Varying a minibinder against a DUF3293 domain-containing protein

The site considered here, on a DUF3293 domain-containing protein from Gammaproteobacteria, mixes tryptophans and other nonpolar residues with acidic side chains. A binder must cover the greasy surfaces while giving nearby polar groups either a partner or access to water. Every structure and binding effect described here is a computed prediction, and none comes from measurement.

The target sequence is: MRQPDIEIYLKEDFLDELSTWLEQQVGELELGPWSGNTRRGTLQGEAPIPLMLVRRAAGKWASIWFDSDCTPWATDLDCARAVASGIQREVRCSMGGWEEEQGETDADRWMKVTAEGEADFIWAQSP

The starting minibinder, 65 residues long, is: MTDEEIIEEIKKFMRENPKKTARDQYYAAKRFLHELLAQNPGFKNFNFLMSQLEKEVREFMRENQ

The predicted pose of the binder on its target:
Amino acid sequence: MRQPDIEIYLKEDFLDELSTWLEQQVGELELGPWSGNTRRGTLQGEAPIPLMLVRRAAGKWASIWFDSDCTPWATDLDCARAVASGIQREVRCSMGGWEEEQGETDADRWMKVTAEGEADFIWAQSP
Amino acid sequence: MTDEEIIEEIKKFMRENPKKTARDQYYAAKRFLHELLAQNPGFKNFNFLMSQLEKEVREFMRENQ
Repeated sequence: MRQPDIEIYLKEDFLDELSTWLEQQVGELELGPWSGNTRRGTLQGEAPIPLMLVRRAAGKWASIWFDSDCTPWATDLDCARAVASGIQREVRCSMGGWEEEQGETDADRWMKVTAEGEADFIWAQSP
Repeated sequence: MTDEEIIEEIKKFMRENPKKTARDQYYAAKRFLHELLAQNPGFKNFNFLMSQLEKEVREFMRENQ
């Protein structure tokens, strides 16, 4: 089922690589200024795709949130796979958006994705 | 804002803007969280906040459905 938005995580060191890859694969990327650790922008797919970058979102990991249901990817995991293969870096995402059948479990479970494969893990967090 | 304060704002948002399905509630709350974070730089535990968001949505829907 297509998600209403897409969100992935990437080490902040690789955000420029992601930006270049997005322009090559999707379309023109316009980024506004950093406001603290956040930055908004628009990626020109078939329709405009608003996005928000947050550096230092989890340690050295940045988040990239695509605020659109018209992205090239149906799920966070689809996007993570494409990016990981494209730039050859580890990409993380949630377990695949909202799952109605899951109970109270697995909210702390995440996916890590590389060009070689993917696995679920518990992402450690400070209180 | 502290993580606890952010979570309380999300809970307030959900009470004031209830959705019919858990999925719609989750994505509405997620958008609200991103707007809060844009307005309040300096947070550092976004993976924790996203995990807590999911838990809070499930609890909210259980109590209100």

The binder meets the target with its second helix, its third helix and the loop between them. Each design is made from the incumbent, meaning the best sequence so far, and is compared with it.

The first design changes Y to F at position 27, in the second helix, where the tyrosine lies against the target's P4 and D5. With this mutation, binding is expected to increase relative to the start. The phenylalanine keeps both neighbours and also reaches the target's Q3. Removing a hydroxyl makes the ring less polar, but so small a shift in contacts does not clearly explain the gain. F27 is carried forward.

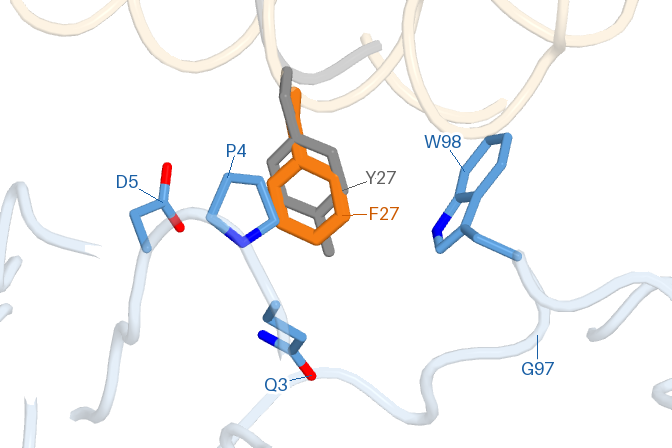
Y to F at position 27, with the old side chain gray, the new one orange, and target residues including Q3, P4 and D5 blue. These views use one predicted model apiece and draw its polar contacts as dashes; only those that persist from model to model count as bonds in the text.

In the third helix, the binder's N47 touches the target's A58 and W123. The next design changes N to L at position 47, and the predicted outcome is an improvement. Leucine keeps those contacts, adds the target's W110 and Q125, and forms a backbone hydrogen bond with its A57. A nonpolar side chain probably suits the two tryptophans better than an amide, which is costly to remove from water. L47 joins the incumbent.

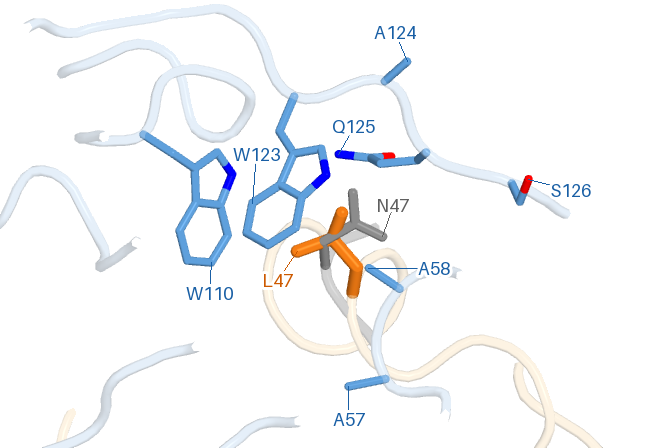
N to L at position 47, among the target's A57, A58, W110, W123 and Q125.

Two mutations come together: L to V at position 37 and S to I at position 51. The leucine, in the second helix, grazes the target's T38 and M52, while the serine, in the third, hydrogen bonds to its D108, Q125 and A107 backbone. Relative to the incumbent, the pair is predicted to strengthen the association. Valine rests against the target's M52, and isoleucine fits against its A107, D108, W110 and Q125. Burying more nonpolar surface may outweigh the lost hydrogen bonds, although neither mutation can be credited alone. Both are kept.

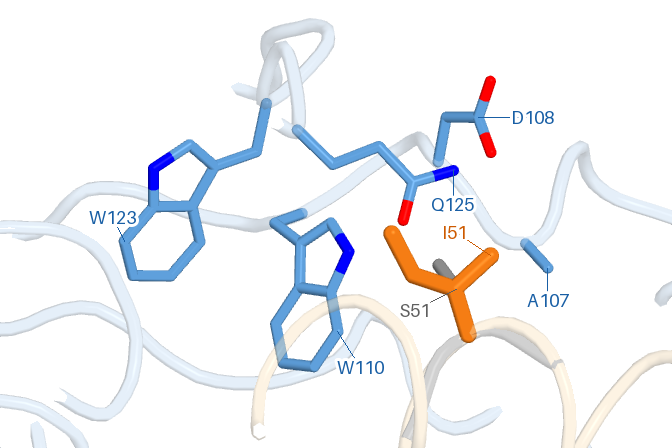
S to I at position 51, with the target's A107, D108, W110 and Q125.

The binder's E54, in the third helix, lies against the target's W98 and A107. With E to A at position 54, predicted binding stays put. Alanine still touches the target's W98 and picks up G97, which suggests that the carboxylate contributes little overall. The incumbent keeps E54.

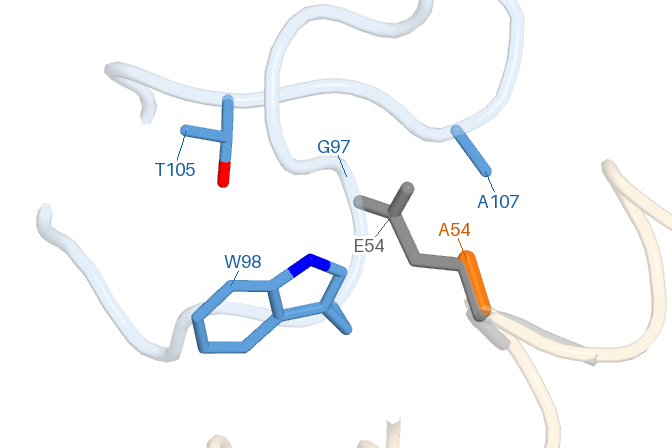
E to A at position 54, near the target's G97, W98 and A107.

Another design reverses the charge beside the target's W98 and A107, changing E to K at position 54. In the model, this leaves an equally good binder. Lysine keeps both contacts, reaches the target's W110 and hydrogen bonds to its S94. The cost of partly burying a flexible, charged side chain may offset these additions, and the mutation is not kept.

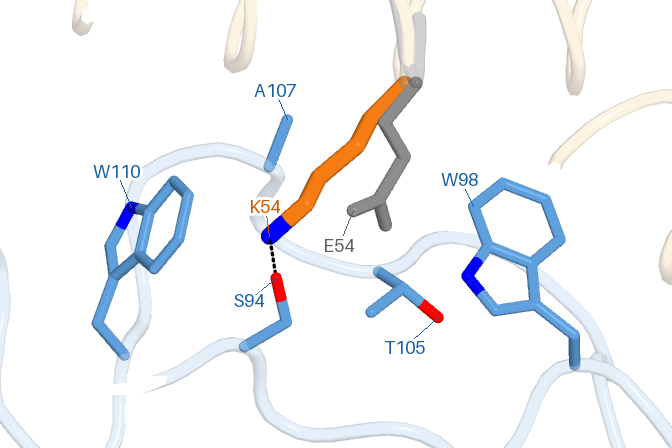
E to K at position 54, with the target's S94, W98, A107 and W110.

In the second helix, the binder's H34 hydrogen bonds to the target's E7 and touches its M52 and W65. The forecast for H to W at position 34 is no change in binding. Tryptophan preserves these interactions and spreads onto the target's L53, V54 and S63, while the binder's V37 loses touch with the target's M52. The larger ring may simply trade one contact for others, and H34 stays.

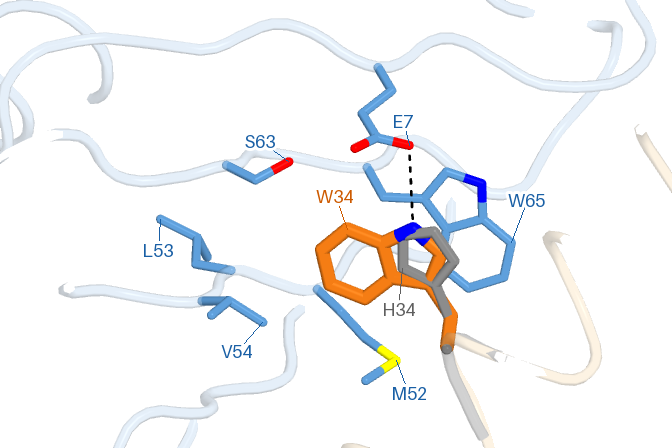
H to W at position 34, facing the target's E7, M52, V54 and W65.

The next design changes R to D at position 23 and Y to F at position 26, both in the second helix. The arginine touches the target's M1 and W98, hydrogen bonds to its R2 backbone and forms a salt bridge with its E99. The tyrosine leans on the same W98. With both mutations in place, binding is expected to decrease.

Phenylalanine keeps the tryptophan contact, but aspartate only brushes the target's W98 and E99, and the binder's F27, V37 and M50 also lose contacts. A short, negative side chain facing a glutamate is the likelier cause, though the two mutations are not tested separately. Neither is kept.

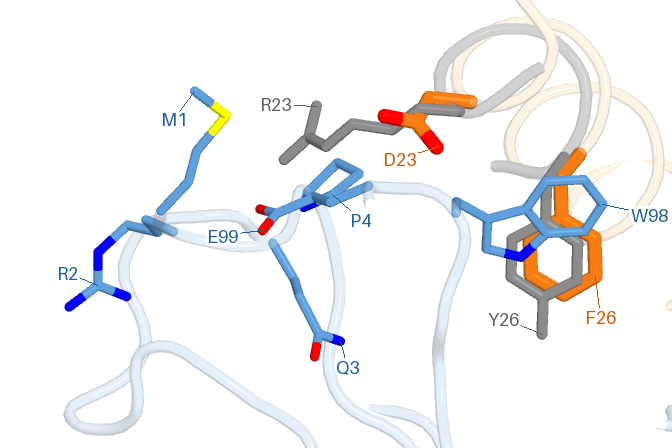
R to D at position 23 and Y to F at position 26, near the target's M1, R2, W98 and E99.

In the loop, the binder's F43 sits against the target's T38 and V54. The mutation is F to Y at position 43, and the computed outcome is unchanged binding. Tyrosine makes only glancing contact with the target's N37, T38 and V54, so a snug fit here may not be essential. The incumbent retains F43.

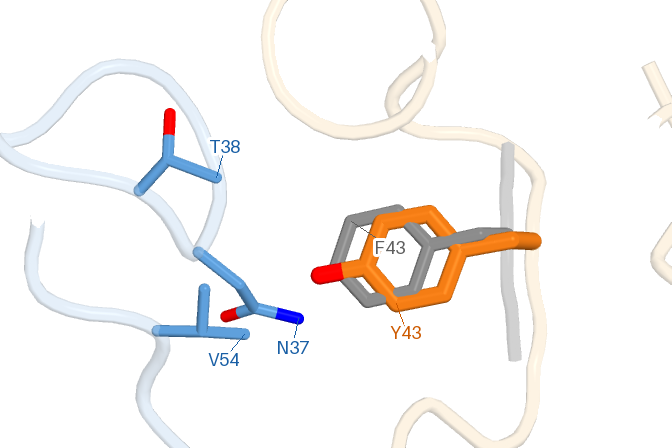
F to Y at position 43, beside the target's N37, T38 and V54.

One design combines F to Y at position 27 with R to Q at position 58. The phenylalanine covers the target's Q3, P4 and D5, and the arginine, in the third helix, touches its W98. Relative to the incumbent, the pair does not alter the predicted association. Tyrosine adds a hydrogen bond to the target's Q3, while glutamine leaves W98 to hydrogen bond with the target's T105. These bonds may only replace ones otherwise made with water. Neither mutation is adopted.

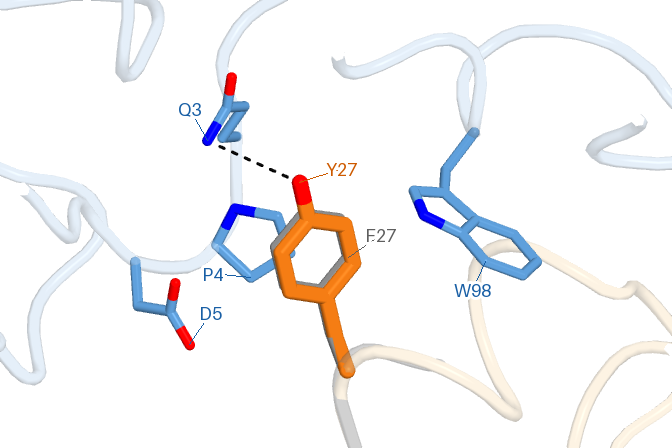
F to Y at position 27, with the target's Q3, P4, D5 and W98.

Another pairing is H to Y at position 34 with R to K at position 58. The histidine meets the target's E7, M52 and W65, and the arginine its W98. Modelled binding holds steady. Tyrosine hydrogen bonds to the target's E7 and S63, and lysine to the backbone of its G97 and Q102. Histidine, tryptophan and tyrosine all offer a ring with a hydrogen bond donor, which may be why each is accommodated at position 34. The incumbent stands.

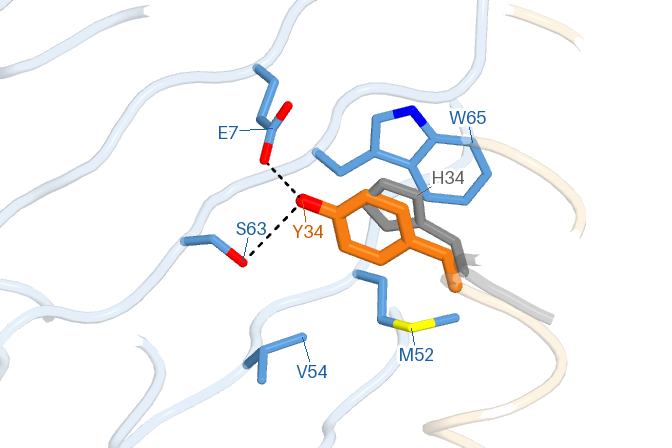
H to Y at position 34, among the target's E7, M52, V54, S63 and W65.

The binder's V37 touches the target's M52. Changing V to S at position 37 is predicted to leave the binder just as good. Serine gives up that contact and only skims the target's T38. Valine's own contact therefore seems dispensable, hinting that the earlier paired gain comes from the binder's I51 or from removing its L37. V37 remains.

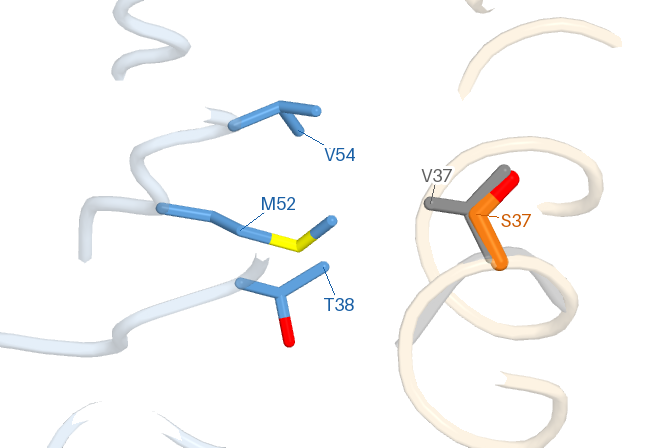
V to S at position 37, near the target's T38, M52 and V54.

Changing E to D at position 54 shortens the acidic side chain that lies against the target's W98 and A107. In short, binding is predicted to be much the same. Aspartate keeps both contacts, and alongside alanine and lysine it suggests that this position is fairly indifferent to length and charge. E54 is retained.

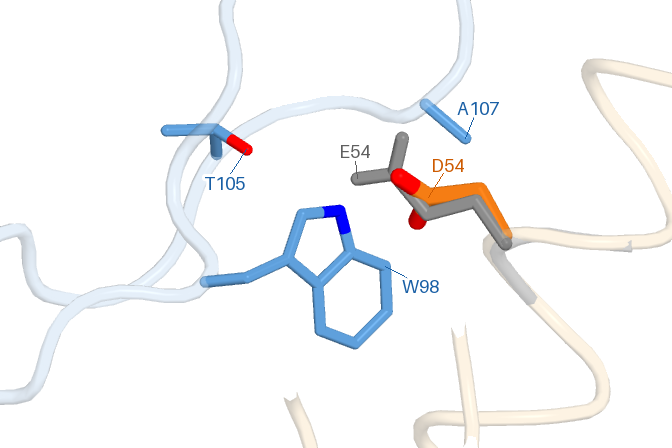
E to D at position 54, beside the target's W98, T105 and A107.

The binder's K30, in the second helix, forms salt bridges with the target's D5 and E7. With K to H at position 30, binding is expected to stay level with the incumbent. Histidine hydrogen bonds to both carboxylates, so a polar partner may serve them about as well as a full positive charge. The lysine stays.

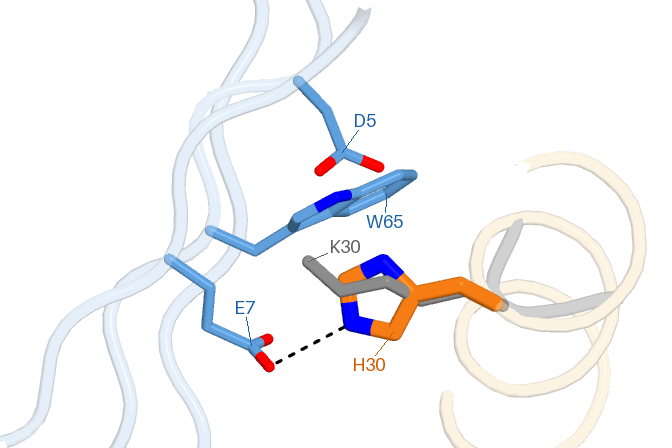
K to H at position 30, facing the target's D5, E7 and W65.

In the third helix, the binder's K55 rests on the target's A107. This design changes K to H at position 55, and the predicted result is no change. Histidine makes the same contact, which apparently does not depend on lysine's charge. The mutation is not carried forward.

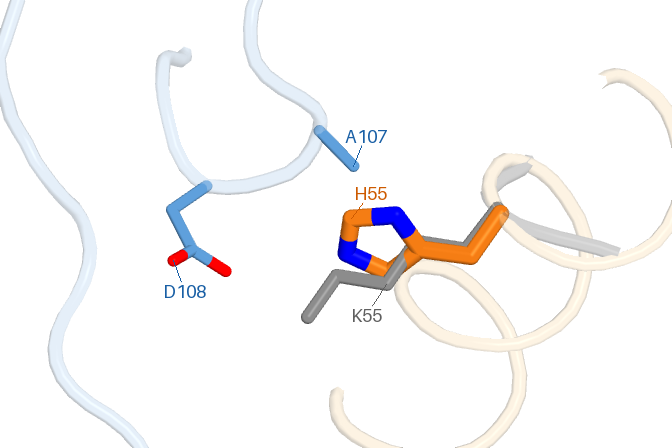
K to H at position 55, next to the target's A107 and D108.

From the loop, the binder's N45 hydrogen bonds to the backbone of the target's S126. Compared with the incumbent, N to S at position 45 does not shift the computed association. Serine loses the bond and makes only faint contact with the target's A57. A bond so near the end of the target chain may be worth little. N45 is kept.

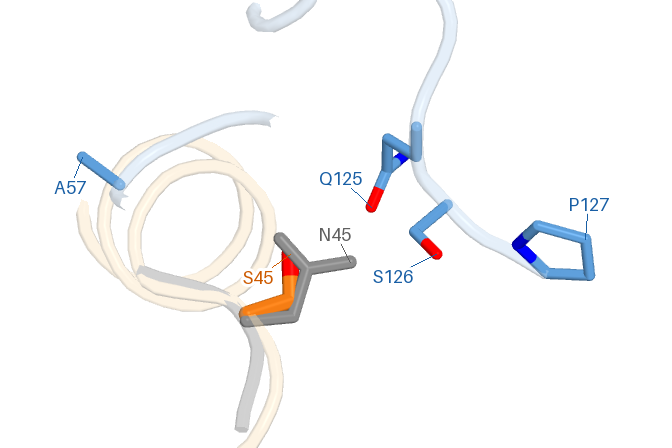
N to S at position 45, with the target's A57, Q125, S126 and P127.

Changing R to E at position 58 reverses the charge of a side chain that touches the target's W98. Predicted binding stays where it is. Glutamate still meets that tryptophan and hydrogen bonds to the target's T105, suggesting that a positive charge is unnecessary here. The incumbent keeps R58.

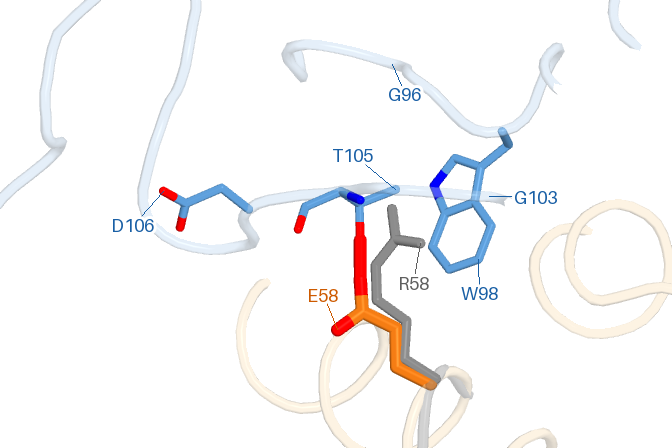
R to E at position 58, near the target's W98, T105 and D106.

A further design makes F to Y at position 27 on its own, returning a hydroxyl to the ring over the target's Q3, P4 and D5. The result is modelled as an equally good binder. Tyrosine keeps those contacts and hydrogen bonds to the target's Q3. Phenylalanine's predicted advantage in the starting sequence thus does not reappear, perhaps because it depends on the rest of the interface. F27 stays.

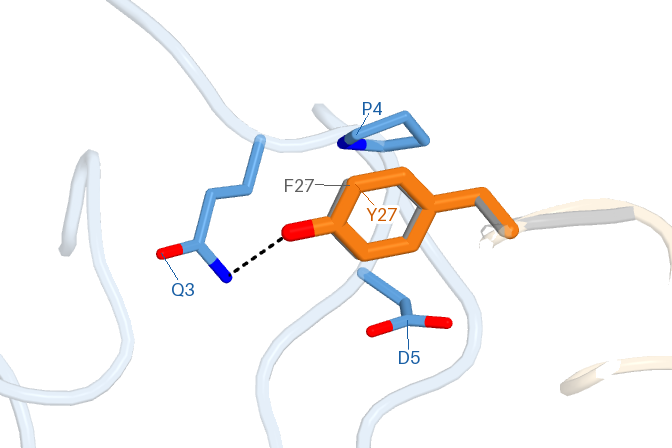
F to Y at position 27, over the target's Q3, P4 and D5.

Taken alone, R to Q at position 58 puts a neutral amide in place of the arginine beside the target's W98. The prediction, briefly, is no change in binding. Glutamine hydrogen bonds to the target's G97 backbone and touches its T105. The target's W98 loses contact with the binder's A22, E54 and V57 but gains its F27, and these shifts may roughly cancel. The mutation is not adopted.

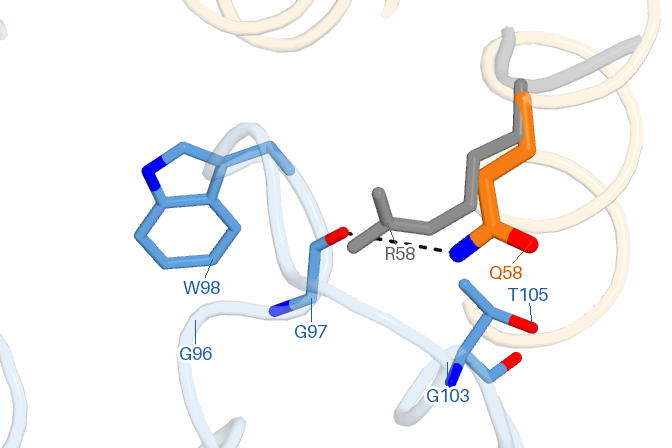
R to Q at position 58, with the target's G97, W98 and T105.

The best design overall carries Y to F at position 27, L to V at position 37, N to L at position 47 and S to I at position 51. It is predicted to bind far better than the start, and its interface is modelled with confidence.

Its sequence is: MTDEEIIEEIKKFMRENPKKTARDQYFAAKRFLHELVAQNPGFKNFLFLMIQLEKEVREFMRENQ

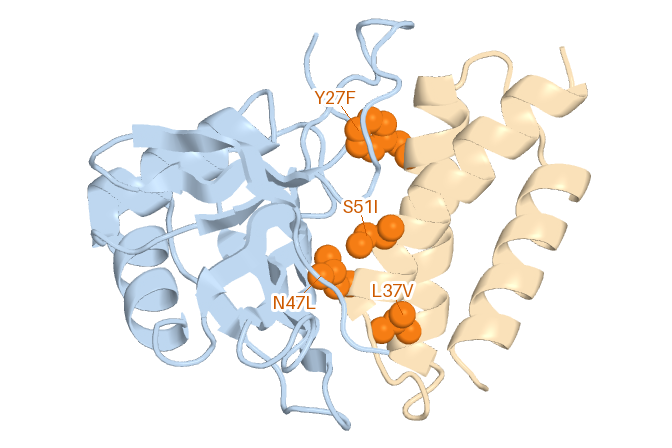
The final complex, with the target pale blue, the binder pale orange, and side chains that differ from the start as orange spheres.

Against this target, the predictions favor nonpolar side chains where the binder's third helix meets the target's W110 and W123. Leucine at position 47 is the clearest case, while isoleucine at position 51 is supported only together with the shortening of position 37. The binder's F46 also anchors this region in the model, against the target's Y9, V54 and A57, though it is never varied.

Along the second helix, the predictions favor an aromatic ring at position 27 over the target's Q3, P4 and D5, with phenylalanine at least as good as tyrosine. They accommodate lysine or histidine at position 30 as a partner for the target's D5 and E7, and a ring that can hydrogen bond to E7 at position 34. They also favor keeping arginine at position 23, near the target's E99. An acidic residue there is the main thing to avoid, with the caveat that the evidence comes from a double mutation.

Binder positions 43, 45, 54, 55 and 58 tolerate the substitutions tried, including charge reversals at 54 and 58. Extra hydrogen bonds at those two positions bring no predicted benefit, so the predictions favor matching the target's nonpolar patch over simply adding contacts.